Researcher: The target is a regulator of G-protein signaling 8-like protein from Orectolobiformes.

Target sequence: MCRGLAALPSTCIERPSAEDTLQGGQLFEKLLANKHGVAAFRAFLCSEFSEENIDFWLACEDYKNTKTSSKLMLKAQKIYDDFVKVQAPKEVNLDSLTRVIVTRNLTNPNNSCFQVAQERTYSLMEKDSFPRFLKSNLFFDLLKYI

Starting minibinder: HSEEEEEEEREERREKFQFYMILFEMLGVRLLQDEDLSVEEALEQLQSFHEKVEKQLEKLYEGVEKDEEYEEQLEQLYDLLEFFEERIREVKN

In silico complex, binder last:
Amino acid sequence: MCRGLAALPSTCIERPSAEDTLQGGQLFEKLLANKHGVAAFRAFLCSEFSEENIDFWLACEDYKNTKTSSKLMLKAQKIYDDFVKVQAPKEVNLDSLTRVIVTRNLTNPNNSCFQVAQERTYSLMEKDSFPRFLKSNLFFDLLKYI
Amino acid sequence: HSEEEEEEEREERREKFQFYMILFEMLGVRLLQDEDLSVEEALEQLQSFHEKVEKQLEKLYEGVEKDEEYEEQLEQLYDLLEFFEERIREVKN
């Protein structure tokens, strides 16, 4: 039951960005929305031999924005072959259920084929790799040049 | 022809500035979560970067152009300043 909160005027929230920052999860999203942020995070993942995770996530982002159905099928097959099938050259770590979901979706692919796999890979990076990135020498080296 | 190059340069500057704002924000969060830092060490670093943001704000004010890019940077710097002030309060508690 929602009562009155949706109607609050913006003047009641005088410092919106400070409140957005307190929600922690927006930082990783902000990082990946910036091309320099993606490049920096990918470099960190390379140092840990796990860059397939960001490469998969980016491929899935591109896939979601694909408008032509013939290109959709080709991209879906390439993403599966590169990242998802067992012993793929850039295999991402997916549980068996998620792998089954992706395989089933390839029969008639739509723009959300990889959504579950992409969300799990994003969550893994945010909960595991991103905290280590924040403590890394790479991150501190970037800060020296500000 | 040169208008397209100028627009691309503005977008690159905007995206790079945003990247630095993101880095500062991440630093503030990291300093609160770093178990290896004492409260005093965390506070010193937060105050140091707060001062750095203040200096960037001063530089922006000294500029002469008050275009859309100026307004965006001003807003982002004030947001970052408030962010560091809140983090400083959290460390003191």

Modeller: All the structures and binding outcomes here are computed estimates, and none has been measured.

Researcher: The first round is V39M, in the binder's second helix, where the valine has no lasting contact with the target. Is affinity likely to rise or fall?

Modeller: Likely neither, so the starting design remains the reference. The binder sits a little differently, but methionine finds no stable partner either.

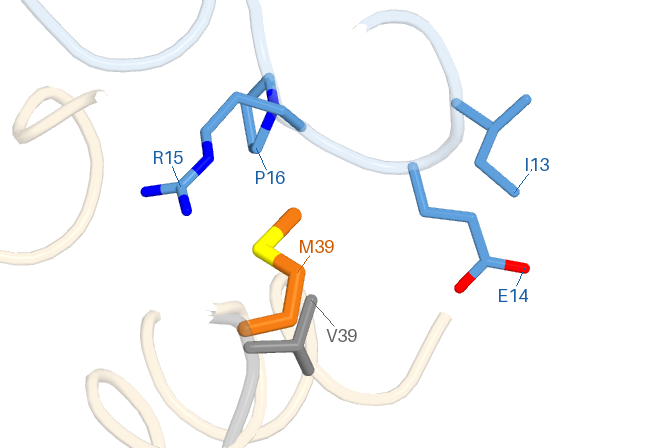
V39M near target residues I13 to P16, with the old binder laid onto the new pose, the old side chain gray, the new one orange and the target's residues blue. Throughout, dashed lines are the polar contacts of just the one model drawn; the text counts only contacts that most of the models share.

Researcher: Next come L23A, F24L and K52Q. In the first helix, L23 rests against target F139 and L142, and F24 against I146. K52, in the second, grazes target L143 and I146. Should I prioritize this variant?

Modeller: No, predicted binding falls. A23 reaches only F139, while L24 and Q52 lose touch with the target. Smaller side chains probably cover this hydrophobic patch less well, though the mutations can't be judged separately.

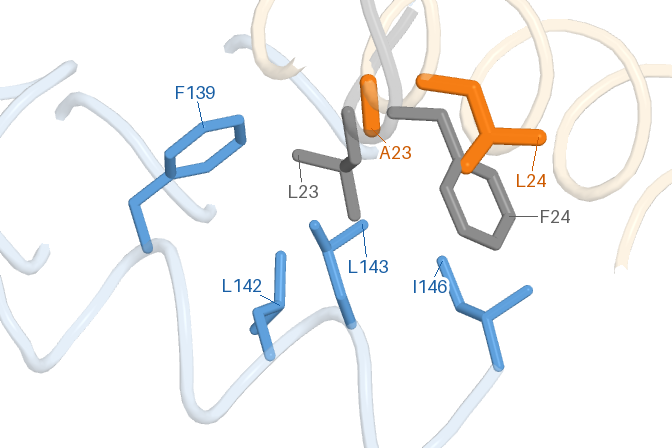
L23A and F24L beside target F139, L142, L143 and I146.

Researcher: Binder E12, in the first helix, forms a salt bridge with target K35 and a hydrogen bond with H36. Does E12D reduce predicted binding?

Modeller: No, it holds, and the reference stays. The shorter aspartate keeps the salt bridge but loses the hydrogen bond, suggesting that this bond is dispensable.

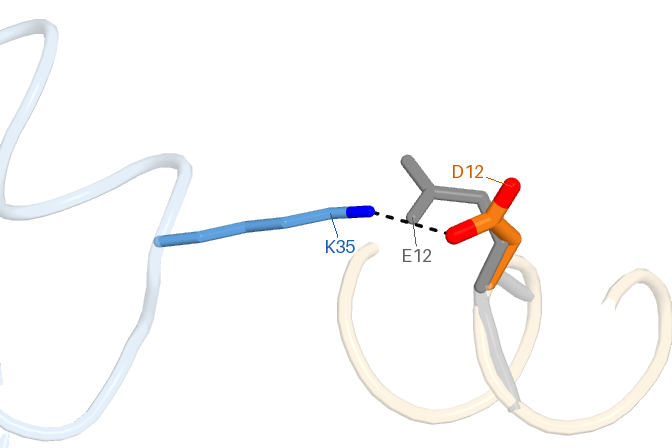
E12D and target K35, with the old binder laid onto the new pose.

Researcher: Nearby, binder E15 lies against target K35 and H36. It hydrogen-bonds to K35's backbone, and through its own backbone to N34. What's the predicted outcome of E15R?

Modeller: No meaningful shift. Arginine brings a positive charge close to K35 but keeps the bond to N34, which needs no particular side chain. Binder R30 also gains a hydrogen bond to target L134's backbone, perhaps offsetting any repulsion.

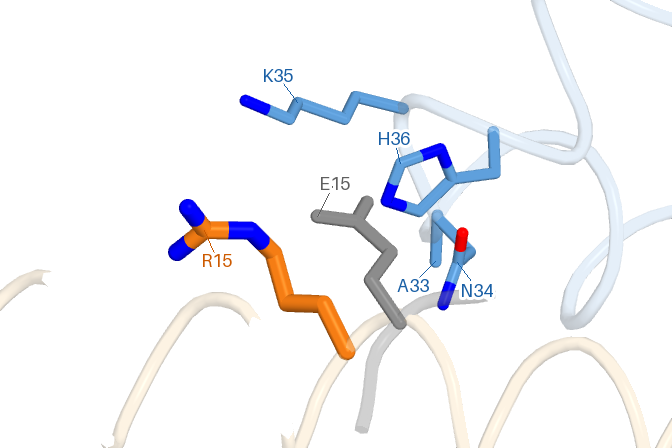
E15R beside target N34, K35 and H36.

Researcher: Binder M26, in the first helix, nestles among target L27, L31, F130, L134 and F139. Would M26F be expected to loosen its grip?

Modeller: Yes, the modelled grip loosens. Phenylalanine touches the same residues, but the binder moves and its I22 loses target L31. A rigid ring may fit this hydrophobic pocket less well than flexible methionine.

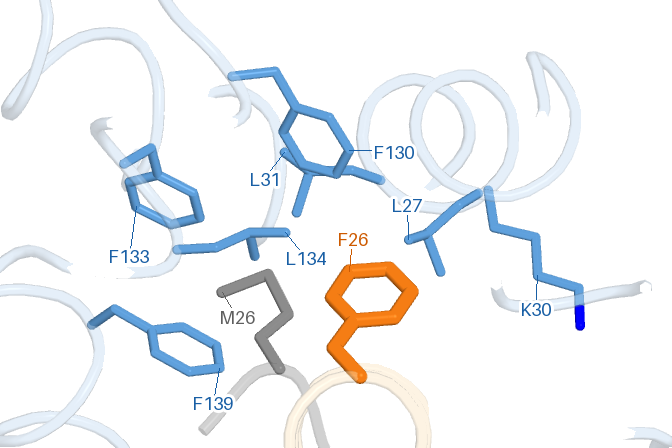
M26F among target L27, L31, F130, L134 and F139.

Researcher: E82, in the binder's third helix, has no regular partner on the target. Is E82D likely to gain or lose affinity?

Modeller: Affinity probably holds. Aspartate keeps the charge and only brushes target E19, apparently too lightly to matter.

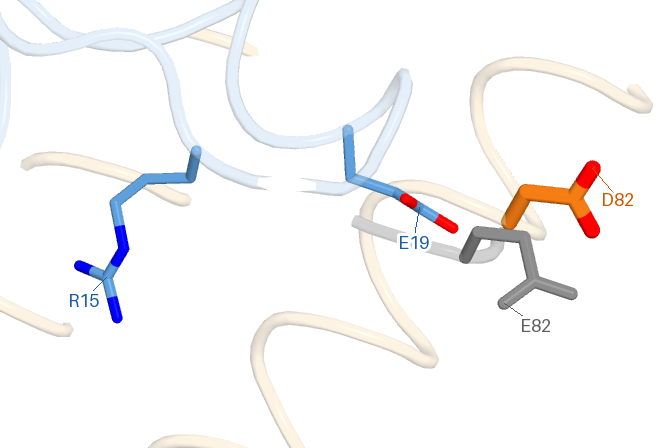
E82D near target R15 and E19.

Researcher: This round combines E6A, E15R and V39M. Of the old residues, only E15 engages the target, at N34, K35 and H36. Is it worth prioritizing?

Modeller: Not particularly, as predicted binding is unchanged. A6 and M39 stay clear of the target, and R15 again keeps its backbone bond to N34 while sitting near K35's like charge.

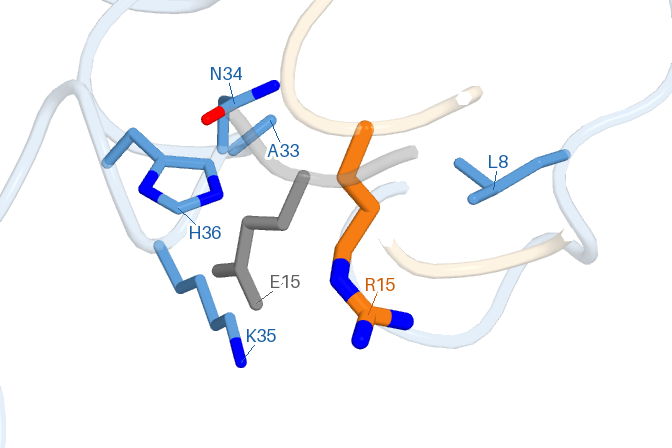
E15R in the combined variant, beside target N34, K35 and H36.

Researcher: K16, in the binder's first helix, leans on target H36. Does K16Q reduce predicted binding?

Modeller: No, it holds. Glutamine keeps that contact and adds a hydrogen bond to H36, while binder M26 loses target L31. An exposed hydrogen bond may gain little, since water can supply one too.

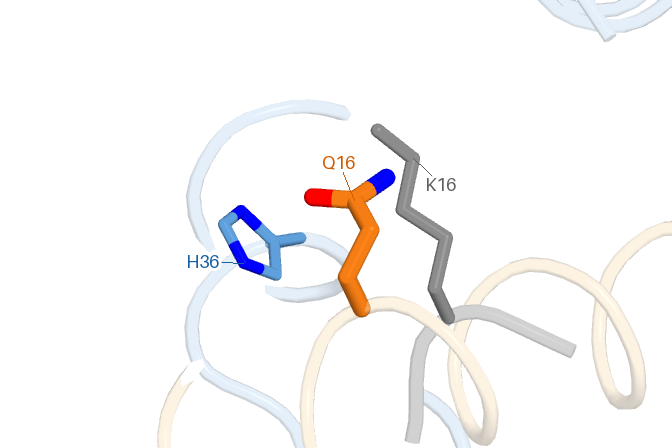
K16Q beside target H36.

Researcher: What's the predicted outcome of E15Y, L23I and F24S together? E15 meets target N34 to H36, L23 meets F139 and L142, and F24 meets I146.

Modeller: A reduction. Y15 retains N34 and K35, I23 trades L142 for L143 and I146, and S24 contacts nothing consistently. Reshaping the hydrophobic face and putting a small polar residue there may be the cost, but no single mutation is isolated.

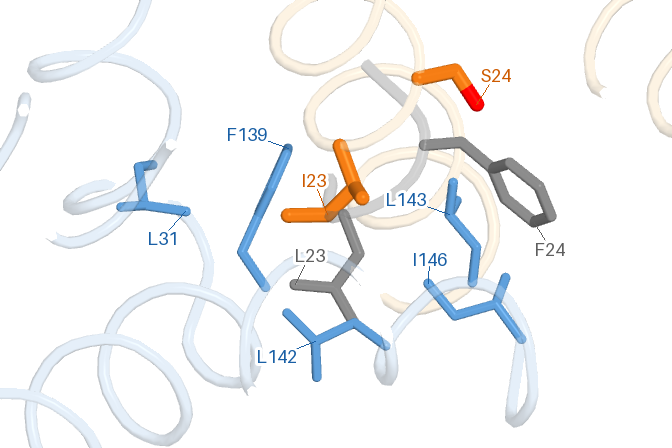
L23I and F24S near target F139, L142, L143 and I146.

Researcher: Now F19R, I22L and F24T, all in the first helix. F19 covers target H36, G37 and A40, I22 touches K30 and L31, and F24 touches I146. Would the modelled grip loosen?

Modeller: Yes, it would. R19 keeps only H36, L22 adds N34, and T24 just skims I146. Binder E12 also loses its bonds to target K35 and H36, although binder E15 takes up a salt bridge with K35. Glycine and alanine offer a small nonpolar surface that plausibly suits a ring better than a charge, but the other mutations may contribute.

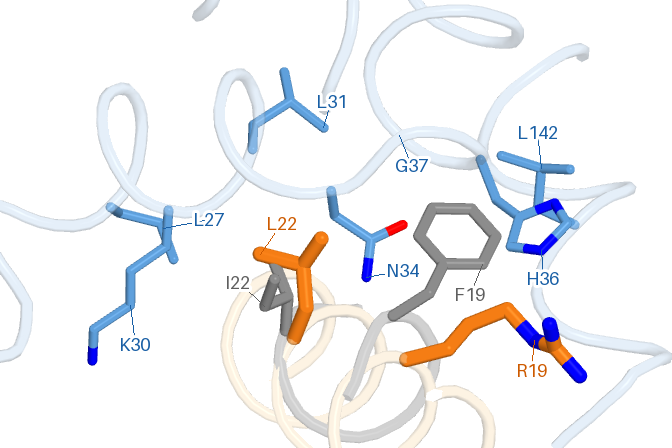
I22L and F19R near target K30, L31, N34, H36 and G37.

Researcher: Consider E15M with E82L and R89F. E15 contacts target N34 to H36, while the other two, in the third helix, have no lasting partners. Is affinity likely to rise or fall?

Modeller: Likely neither. M15 lies against N34 and retains the backbone bond. L82 and F89 don't engage the target, so their added hydrophobic surface seems to go unused.

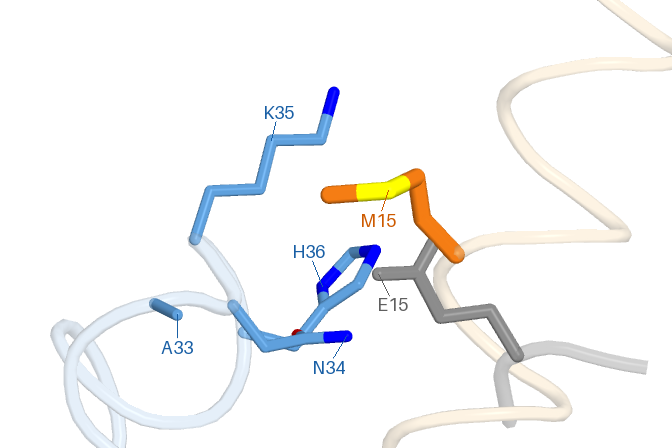
E15M beside target N34, K35 and H36.

Researcher: Should I prioritize M26Q? The methionine occupies the pocket of target L27, L31, F130, L134 and F139.

Modeller: No, binding is predicted to fall. Glutamine hydrogen-bonds to target L27's backbone but loses L31 and F139. Burying a polar amide probably costs more than that bond repays. With M26F, this suggests that the pocket selects for both shape and hydrophobicity.

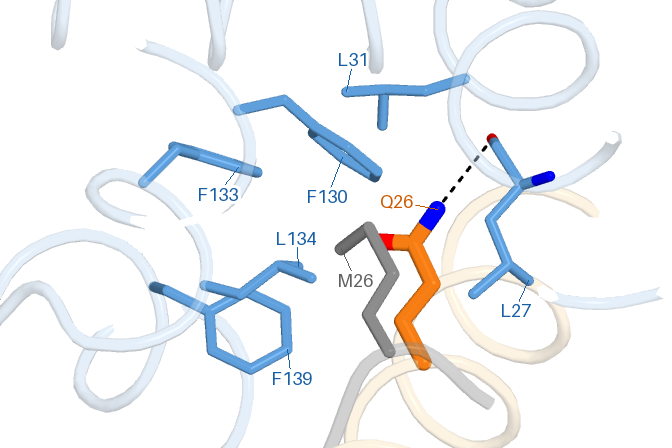
M26Q among target L27, L31, F130, L134 and F139.

Researcher: Do E12N, F19H and I22M reduce predicted binding? E12 bonds to target K35 and H36, F19 covers H36, G37 and A40, and I22 meets K30 and L31.

Modeller: Yes, sharply. No reliable binding arrangement emerges, so new contacts can't be described. Removing a charge pair while altering two hydrophobic contacts may disturb too much at once.

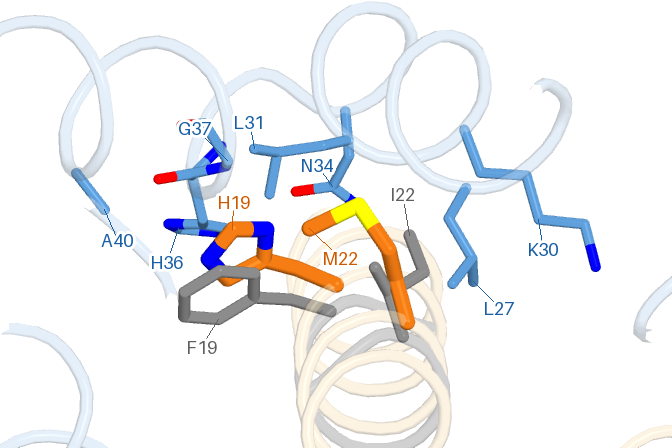
F19H and I22M laid onto the earlier design's pose, near target K30, L31, H36, G37 and A40.

Researcher: What's the predicted outcome of E15A, M21I and L37V? E15 contacts target N34 to H36. M21, in the first helix, and L37, in a loop, don't engage the target.

Modeller: An improvement, and this becomes the reference. A15 keeps only the backbone bond to N34, while I21 and V37 remain out of contact. The binder resettles, bringing its I22 against target N34. A small residue at 15 might allow a closer fit, but the contacts don't reveal which mutation helps.

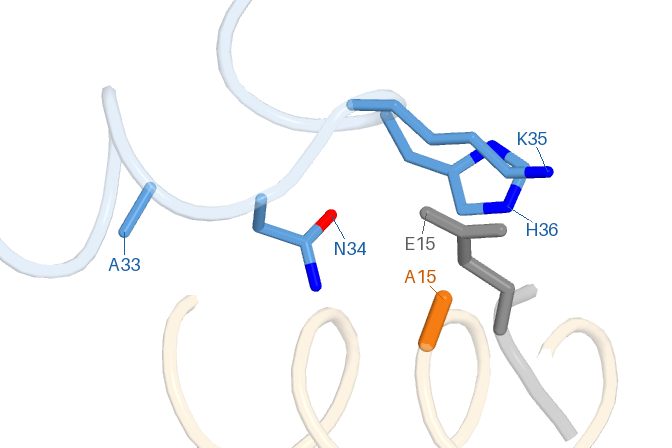
E15A beside target N34, K35 and H36.

Researcher: On that reference, take E12R, E25K and M26Q. E12 pairs with target K35 and bonds to H36. E25, in the first helix, pairs with target K30 and touches L27. M26 fills the pocket, now including F133. Would the modelled grip loosen?

Modeller: Yes, greatly, and no dependable complex is predicted. Both charge reversals would face target lysines, probably compounding the cost already seen with M26Q alone.

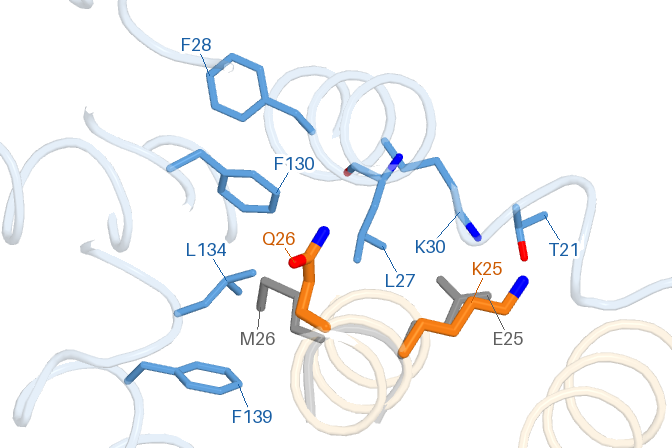
M26Q and E25K laid onto the earlier design's pose, near target L27, K30, F130, L134 and F139.

Researcher: V39 still sits clear of the target in this reference. Is V39M likely to gain or lose affinity here?

Modeller: Likely neither, so it isn't kept. Methionine again finds no partner, consistent with a position outside the interface.

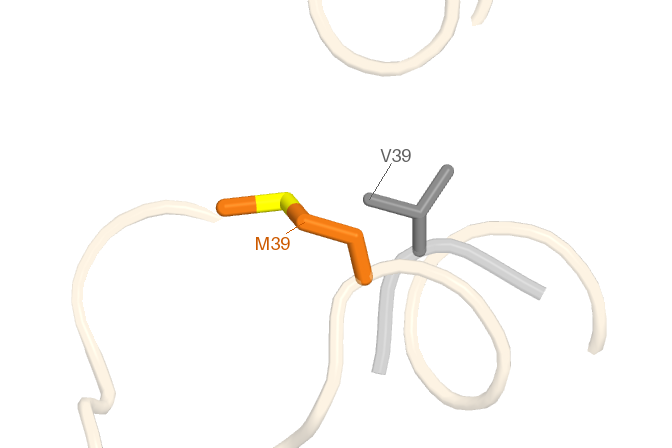
V39M, with no target residue close enough to be drawn.

Researcher: R87, in the binder's third helix, makes no sustained contact with the target. Should I prioritize R87K?

Modeller: Yes, predicted binding rises, and R87K joins the reference. Lysine lies against target L22. As the binder repositions, its F19 gains target A40, its F49 reaches L143, and its K52 hydrogen-bonds to L143's backbone. Binder M26 and V29 lose target L31 and L27, respectively. The charge is unchanged, so lysine's slimmer end may allow a better overall fit.

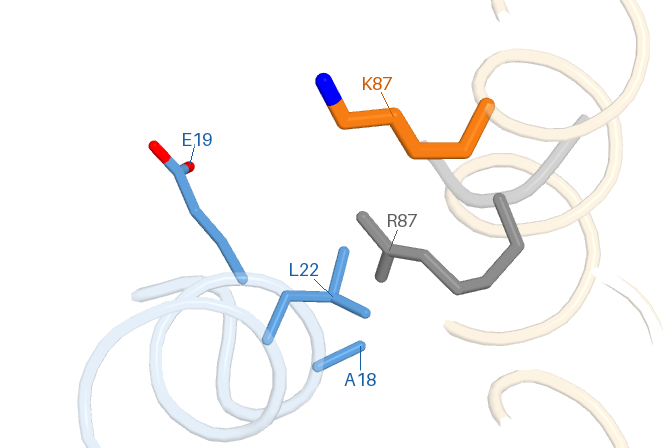
R87K near target A18, E19 and L22.

Researcher: Binder E25 still touches target L27 and forms a salt bridge with K30. Does E25R reduce predicted binding?

Modeller: Yes, by a large margin. Arginine keeps L27 but loses the salt bridge, and contacts rearrange along the interface, with binder K16 leaving target H36 and binder I22 leaving N34. A positive charge facing K30 is the likely cause, which also fits the variant containing E25K.

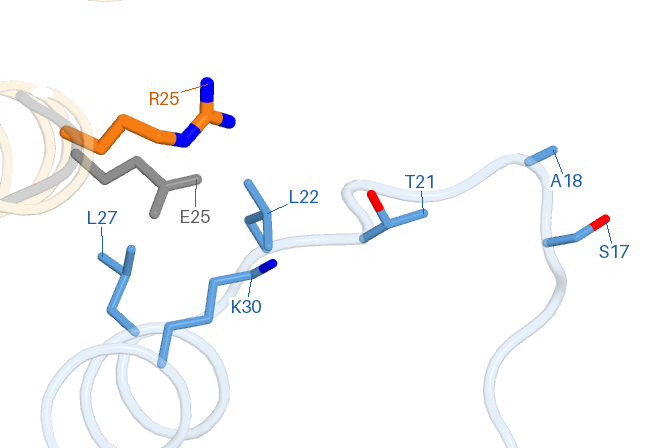
E25R near target L22, L27 and K30.

Researcher: L80, in the binder's third helix, rests against target A18. What's the predicted outcome of L80F?

Modeller: No meaningful shift, so leucine stays. Phenylalanine leaves A18 and only grazes target K30. Binder L23 gains target L143 while binder F19 loses A40, changes that may cancel out.

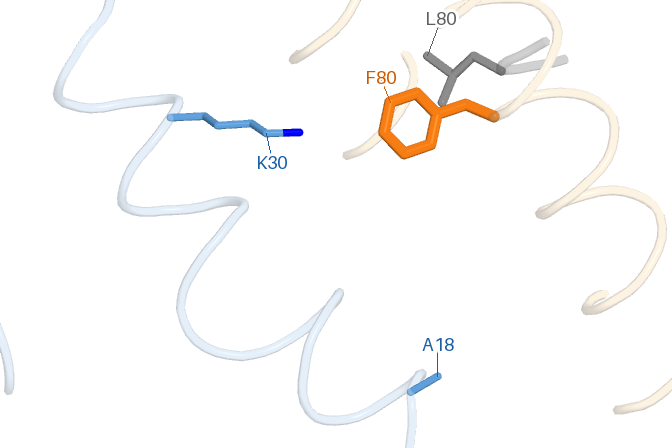
L80F near target A18 and K30.

Researcher: Which design comes out best overall?

Modeller: The one carrying E15A, M21I, L37V and R87K. It is predicted to bind far better than the starting design, and its interface is modelled with confidence.

Final sequence: HSEEEEEEEREERRAKFQFYIILFEMLGVRLLQDEDVSVEEALEQLQSFHEKVEKQLEKLYEGVEKDEEYEEQLEQLYDLLEFFEEKIREVKN

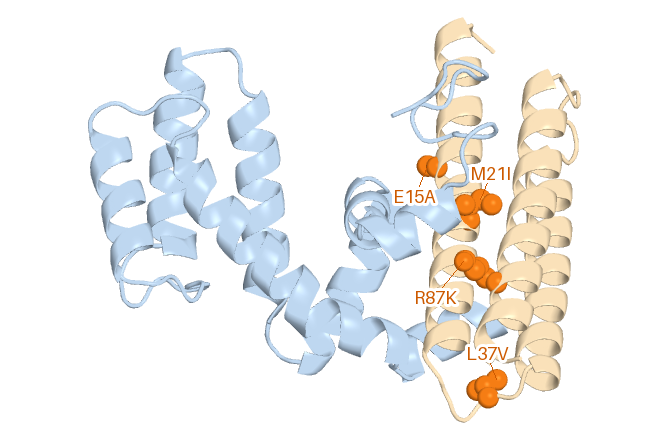
The final complex, with the target pale blue, the binder pale orange and the side chains that differ from the start as orange spheres.

Researcher: What does this target want from a binder?

Modeller: The predictions favor a first helix with hydrophobic side chains supported by acidic ones. The clearest preferences are methionine at binder 26, in the pocket around target L27, F130, L134 and F139, and glutamate at binder 25, opposite target K30. They also favor keeping binder F19, I22, L23 and F24, though these change only in combinations, and F24 no longer contacts the target in the final model.

Either acid serves at binder 12, facing target K35. Position 15 tolerates varied side chains, with alanine in the best design. Lysine is favored over arginine at binder 87, where it joins L80 and F83 against the target's A18 to L22 stretch. Binder F49, K52 and Q56 cover the target's far end, around L143 and I146.

The predictions argue against a positive charge at binder 25, a ring or polar amide at 26, and stripping back the hydrophobic face. An extra hydrogen bond or a larger side chain doesn't by itself raise predicted affinity.